# Side-chain swaps in a minibinder for a CBS domain-containing protein

The target is a CBS domain-containing protein from Gammaproteobacteria.

Target sequence: MDVNKVMVSNVASCRHDTKLESIALMMWDNDCGCIPVVDSENKLIGIVTDRDIAMGAALQHKPLWEMTAQSICGEREVYCCKTRDDIHRALKLMQVHEVRRLPVVDSQNKLVGIISMGDVLASAEPAKDAALPLYELAAMLHAVSAHHTVPKLSASA

Starting binder: SEEEEILREAMRELLRMAYREAARLLRKHGHGELAEIVKEIMEKAEEKGEIEEMEKVTKVFIEILKAFKKGDPSEEALKKLLKELQ

In silico complex, binder last:
């Protein structure tokens, strides 16, 4: 299943010079905990989270209207997935980077959506024939174990 | 078996993920008492460690996520989903 079928495509975004106060209000207005940062061509260059804002303010001792997205996400590498990525890859990226949301970009690196852990879980469907999608999703989360091709229930079935 | 233990831990991780998302939505939408019930159900299933039970609980938590994705489910609808686990 492709990320574009699961993602939310109506995504609020900001610029590197957007004040953190404005970003916090965007989070409130959009009921979200992260705002992607884009350039003038709508290419993804960063992410600001509510945690970043809280920690940035606490550590820098500045009010939110004196701080910008650049002061928080600076030169950090940006984690994202592509519209045609499998949701399995999105879960792996969320686990590896310990994030619950990822920006989604197109082939030109332009922001087109955001995908969350909840969106991926809600897309899991019960098996109609013989497959157990939850077991497959669980096995994909453990693919870091590296030596498994297909999990089987040898004793419990 | 080693394969069954790997699957058991995989199911435990999935259970925890589904729990966290369901509890977050329940609390955000004013269902704090149901969020505590969901926590207790998750903890019992995780401690017992039976794959089939963890799968059943996980499926119910996912139904809660689907319900919130479709709209703002009533407390009665949410209680109905949880009834099978109590």

Every structure here was predicted, and each outcome reflects a computed assessment of that interface rather than a measurement.

## 1. Positions 4 and 14

Swapping E to F at position 4 and L to F at position 14 made the binder rank worse. The variant could not be placed reliably on the target. In the binder's first helix, E4 had made no consistent contact, whereas L14 had nestled against the target's L134, L137 and A138. A rigid ring may have overfilled that hydrophobic patch.

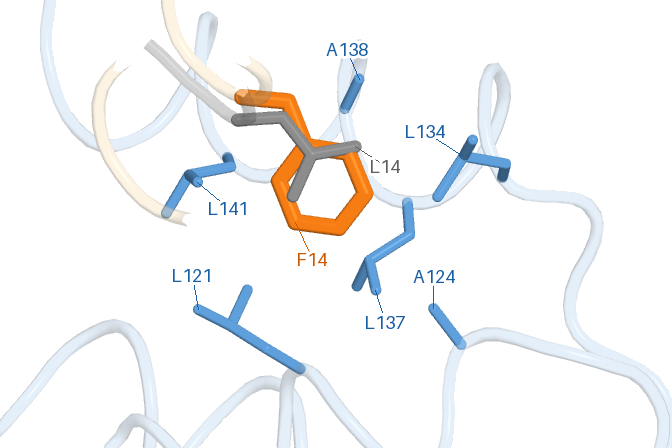
L to F at position 14 near target L134, L137 and A138, with the old side chain gray, the new one orange and target residues blue. The close-ups each come from a single predicted structure, whose polar contacts are dashed; the text goes by what most predictions agree on, which may be fewer bonds.

## 2. Positions 13 and 17

With E to I at position 13 and M to R at position 17, the variant ranked worse, and its placement was uncertain. E13 had hydrogen-bonded to the target's H142, which isoleucine's side chain cannot do. M17 had lain against target M117, L121 and L141, a greasy surface that would probably accommodate a charge poorly.

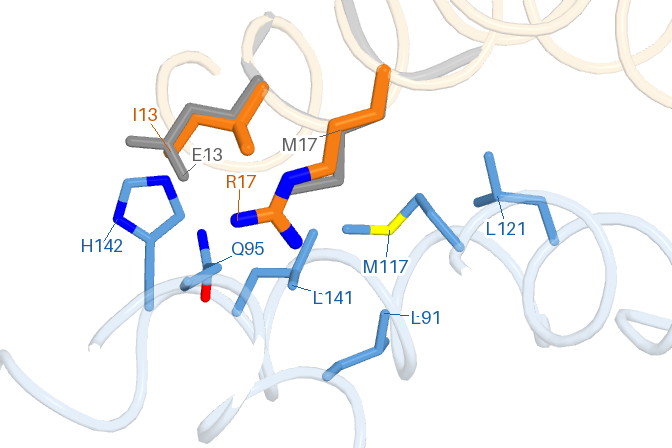
E to I at position 13 and M to R at position 17, overlaid on the earlier pose near target M117, L121, L141 and H142.

## 3. Positions 9 and 14

The pairing of E to L at position 9 with L to D at position 14 ranked worse, yielding no dependable model of the complex. E9 had rested against the target's H142. The likelier problem was aspartate facing target L134 and L137, since burying a carboxylate without a partner is costly.

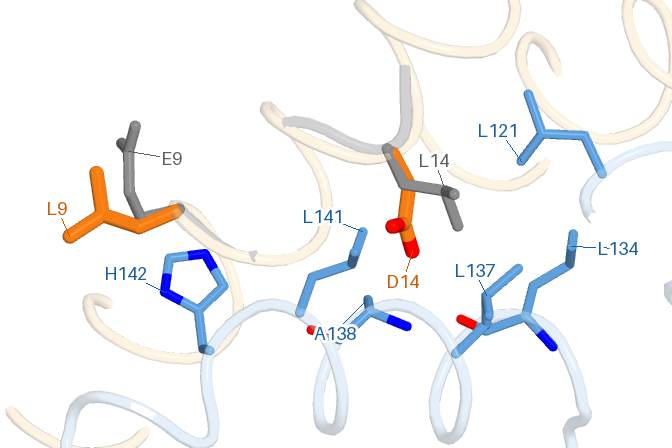
E to L at position 9 and L to D at position 14, overlaid on the earlier pose near target L134, L137 and H142.

## 4. Positions 10 and 65

A variant carrying A to L at position 10 and L to F at position 65 ranked worse, with no clear docking arrangement. A10 had sat against the target's A138 and H142, and L65, in the binder's third helix, against target L121. Both swaps added bulk, so either could have crowded the interface.

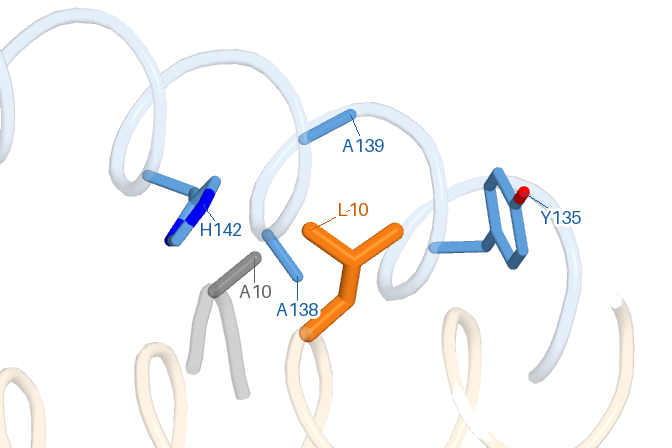
A to L at position 10 near target A138 and H142.

## 5. Positions 20 and 21

After R to Q at position 20 and E to S at position 21, the design ranked worse and its pose became doubtful. Removing R20 should have eased repulsion from the target's R100. However, E21 had formed a salt bridge with R100 and touched target M117, G118 and L121, roles for which a short, neutral serine seemed poorly suited.

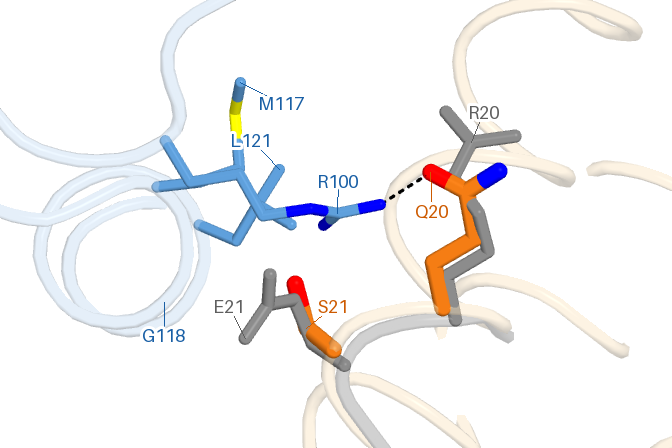
R to Q at position 20 and E to S at position 21 near target R100, M117 and L121.

## 6. Positions 9 and 24

Swapping E to K at position 9 and R to W at position 24 left the ranking about the same. K9 only grazed the target's H142, and binder E13 lost its hydrogen bond to that histidine. R24 had sat near the similarly charged target R101; tryptophan removed that pairing but merely brushed D31, R100 and R101. Small gains and losses may have cancelled.

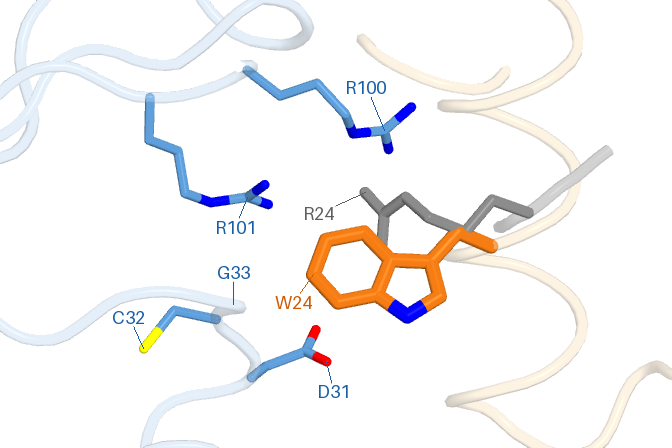
R to W at position 24 near target D31, R100 and R101.

## 7. Positions 9 and 55

E to W at position 9, together with E to F at position 55, ranked worse. No trustworthy pose emerged. E9 had touched the target's H142, while E55, in the third helix, had leaned on target Y135 and hydrogen-bonded to it. Phenylalanine could not supply that bond, though the bulky tryptophan may also have mattered.

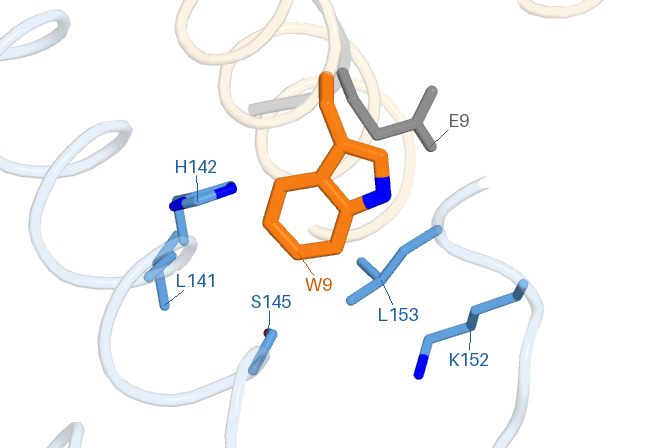
E to W at position 9 near target L141, H142 and S145.

## 8. Positions 28 and 65

With K to R at position 28 and L to I at position 65, the variant ranked far better and became the running best. The binder's R28 kept lysine's salt bridge to target D31, while also lying against the target's W28 and hydrogen-bonding to its backbone. Arginine's flat, donor-rich tip suits such a combination.

I65 preserved the contact with target L121. Elsewhere, binder I6 reached target L153, and M17 lost touch with target L141. The arginine offered the more visible explanation, but neither swap was tested alone.

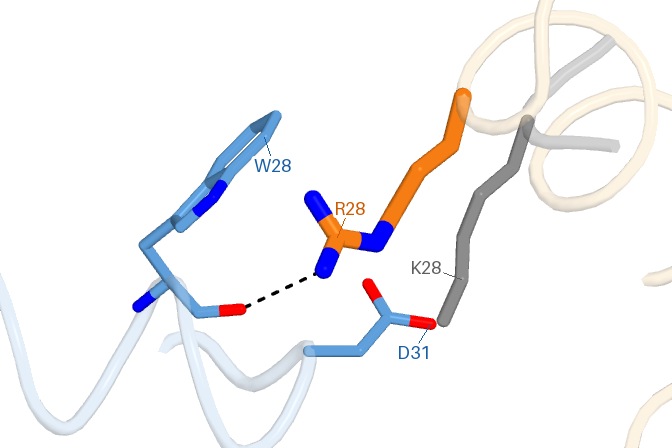
K to R at position 28 near target W28 and D31.

## 9. Positions 21 and 55

Two conservative swaps, E to D at position 21 and E to Q at position 55, ranked far worse than the running best. D21 retained the salt bridge to the target's R100 but no longer touched G118 or L121, suggesting that glutamate's length mattered alongside its charge. Position 55 only skimmed target L134 both before and after. Binder L14 also lost contact with target L141, although M17 regained it.

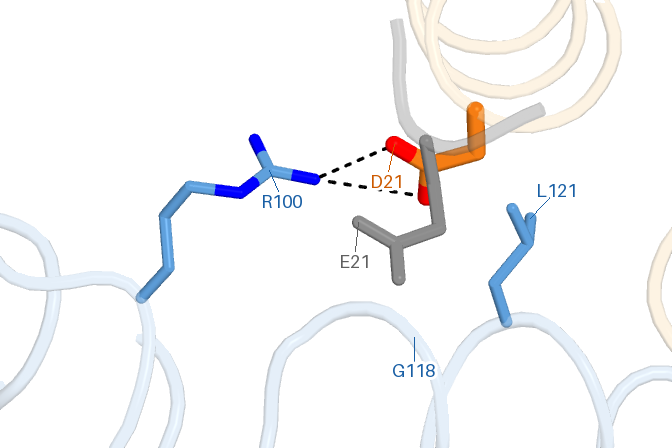
E to D at position 21 near target R100, G118 and L121.

## 10. Positions 14 and 62

The design ranked far worse with L to F at position 14 and I to L at position 62, and its location on the target was unresolved. L14 had fitted against target L134, L137, A138 and L141, while I62 had made only glancing contacts. Phenylalanine at 14 had now accompanied a decline with two different partners, strengthening the suspicion of a poor fit.

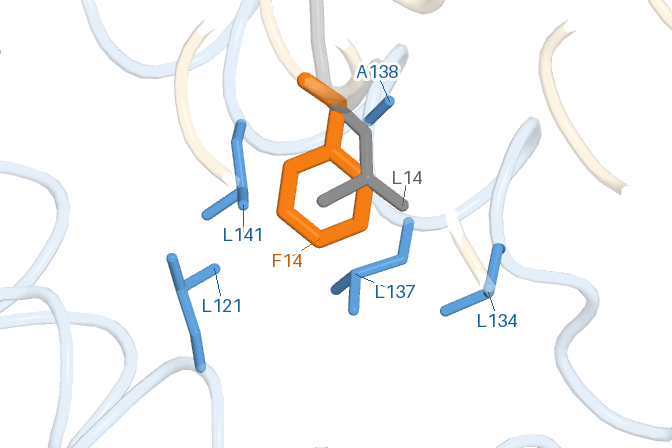
L to F at position 14 near target L134, L137, A138 and L141.

## 11. Positions 10 and 55

Combining A to Q at position 10 with E to Q at position 55 ranked worse. Q10 hydrogen-bonded to the target backbone at A139 and L141, and Q55 bonded to target Y135. Yet position 10 gave up its contact with target H142, and binder E13 lost its bonds to that residue. Making room for glutamine may have disturbed a closer fit around alanine.

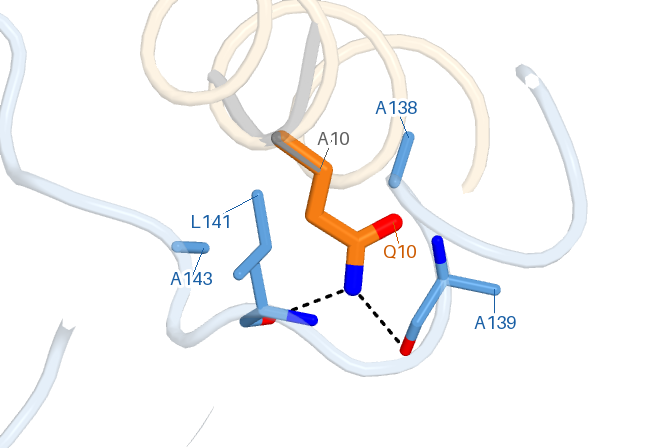
A to Q at position 10 near target A138, A139 and L141, with the old binder overlaid on the new pose.

## 12. Positions 6 and 24

The variant with I to M at position 6 and R to M at position 24 ranked worse. M6 lost isoleucine's contact with the target's L153 and hardly reached H142. R24 had formed a salt bridge with target D31 in the running best, whereas M24 found no lasting partner. Binder R28 also lost its bond to the target's W28 backbone, so the cost could not be assigned to one change.

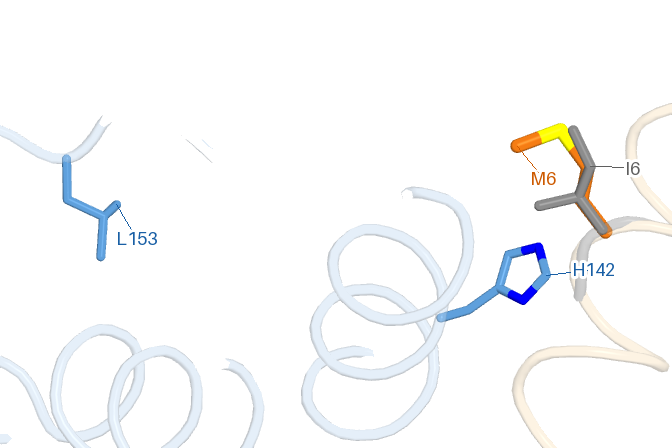
I to M at position 6 near target H142 and L153.

## 13. Positions 13 and 66

Swapping E to A at position 13 and K to R at position 66 ranked better, and this variant became the running best, retaining R28 and I65. A13 traded glutamate's hydrogen bonds to the target's H142 and S145 for nonpolar contact with L141, so those bonds appeared dispensable.

In the third helix, R66 kept lysine's contact with target A122 and added hydrogen bonds to the backbone of A122 and A124. There a target helix gives way to a loop, where free carbonyls can suit arginine. Either swap, or both, could have helped.

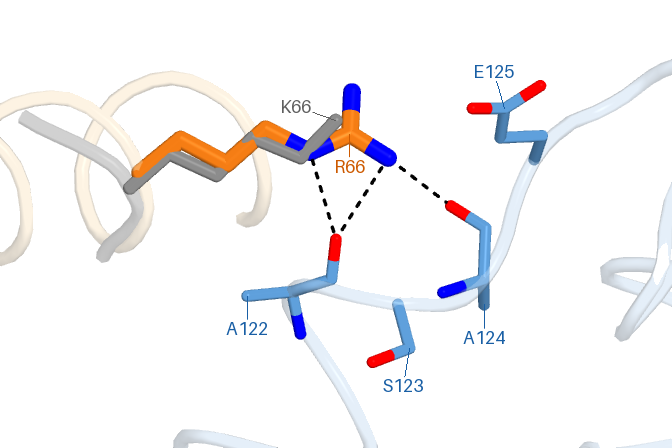
K to R at position 66 near target A122 and A124.

## 14. Positions 7 and 14

L to W at position 7 and L to W at position 14 together ranked far worse. The binder shifted: W7 met the target's L134 instead of Y135, and W14 left leucine's patch for L121, A124 and A130. Binder A10 and M11 also lost their former partners. The large rings apparently could not fit the original arrangement.

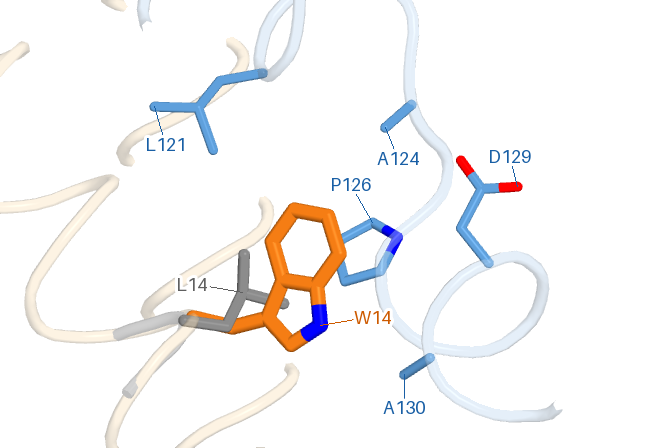
L to W at position 14 near target L121, A124 and A130, with the old binder overlaid on the new pose.

## 15. Positions 14 and 65

With L to P at position 14 and I to N at position 65, the result ranked far worse. P14 still touched the target's A138 and L141 but not L134 or L137, and proline tends to distort helices. N65 exchanged nonpolar contact with target G118 and L121 for a hydrogen bond to the G118 backbone. Binder L7, M11 and E55 also lost interactions with target Y135, consistent with a wider disruption.

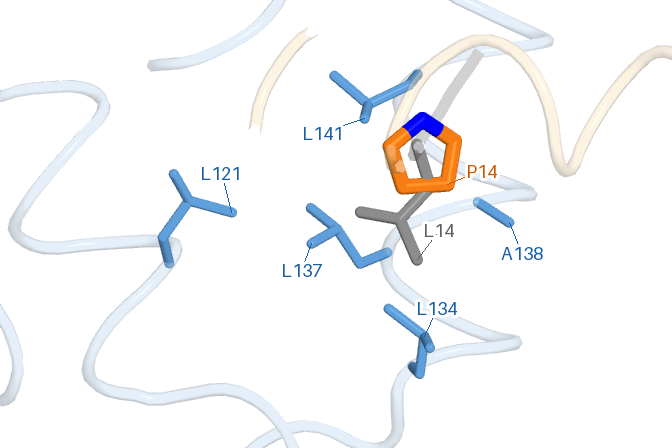
L to P at position 14 near target L134, L137, A138 and L141.

## 16. Positions 24 and 74

The ranking was essentially unchanged by R to M at position 24 and S to T at position 74. Position 74, in a binder loop, engaged the target in neither form. M24 gave up the salt bridge to target D31 but escaped repulsion from R100, perhaps an even trade. Binder R28's bond to the target's W28 backbone disappeared too, suggesting that this bond alone was not decisive.

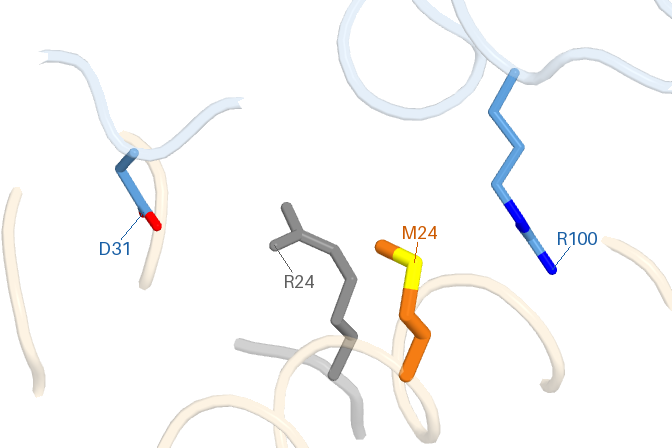
R to M at position 24 near target D31 and R100.

## 17. Positions 24 and 66

R to L at position 24, paired with R to I at position 66, ranked worse. L24 touched the target's R100 but could not form a salt bridge with D31. I66 stayed against target A122 without arginine's backbone hydrogen bonds. Because position 24 had tolerated other uncharged residues, the loss at 66 seemed the likelier cause, although binder R28's contacts also thinned.

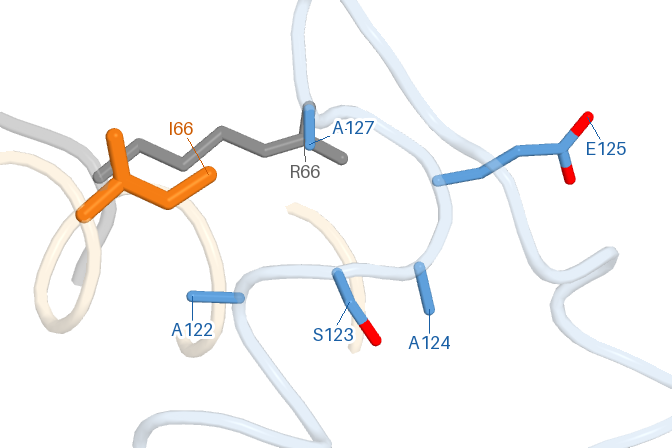
R to I at position 66 near target A122 and A124.

## The overall best design

Variant 13 was the best overall and ranked far better than the start, with a confidently predicted interface. It carried E to A at position 13, K to R at position 28, L to I at position 65 and K to R at position 66.

Final binder: SEEEEILREAMRALLRMAYREAARLLRRHGHGELAEIVKEIMEKAEEKGEIEEMEKVTKVFIEIIRAFKKGDPSEEALKKLLKELQ

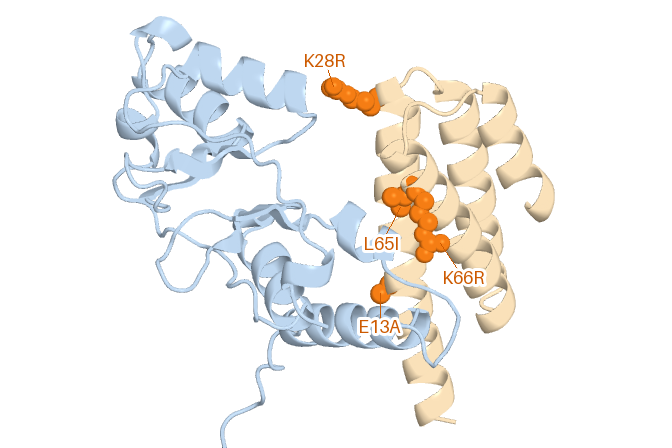
The whole final complex, with the target pale blue, the binder pale orange and side chains that differ from the start as orange spheres.

## What this target wants

The predictions favored a close-fitting nonpolar core. On the binder's first helix, that meant leucine at 14 against target L134, L137, A138 and L141, methionine at 17 against M117, L121 and L141, and alanines at 10 and 13. Binder L7 and M11 covered target Y135, while I65 met G118 and L121.

Around that core, they favored polar side chains with enough reach: glutamate at 21 for target R100, arginine at 28 for D31 and W28, and arginine at 66 for the A122 and A124 backbone. Binder E55 bonded to target Y135, and K69 paired with D119. Position 24 appeared more forgiving.

The changes to avoid, by these predictions, were rings, charge or proline at 14, charge at 17, larger residues at 10, shorter ones at 21, and aromatic or polar residues at 65. Since every swap came paired with another, each of these preferences remained an inference.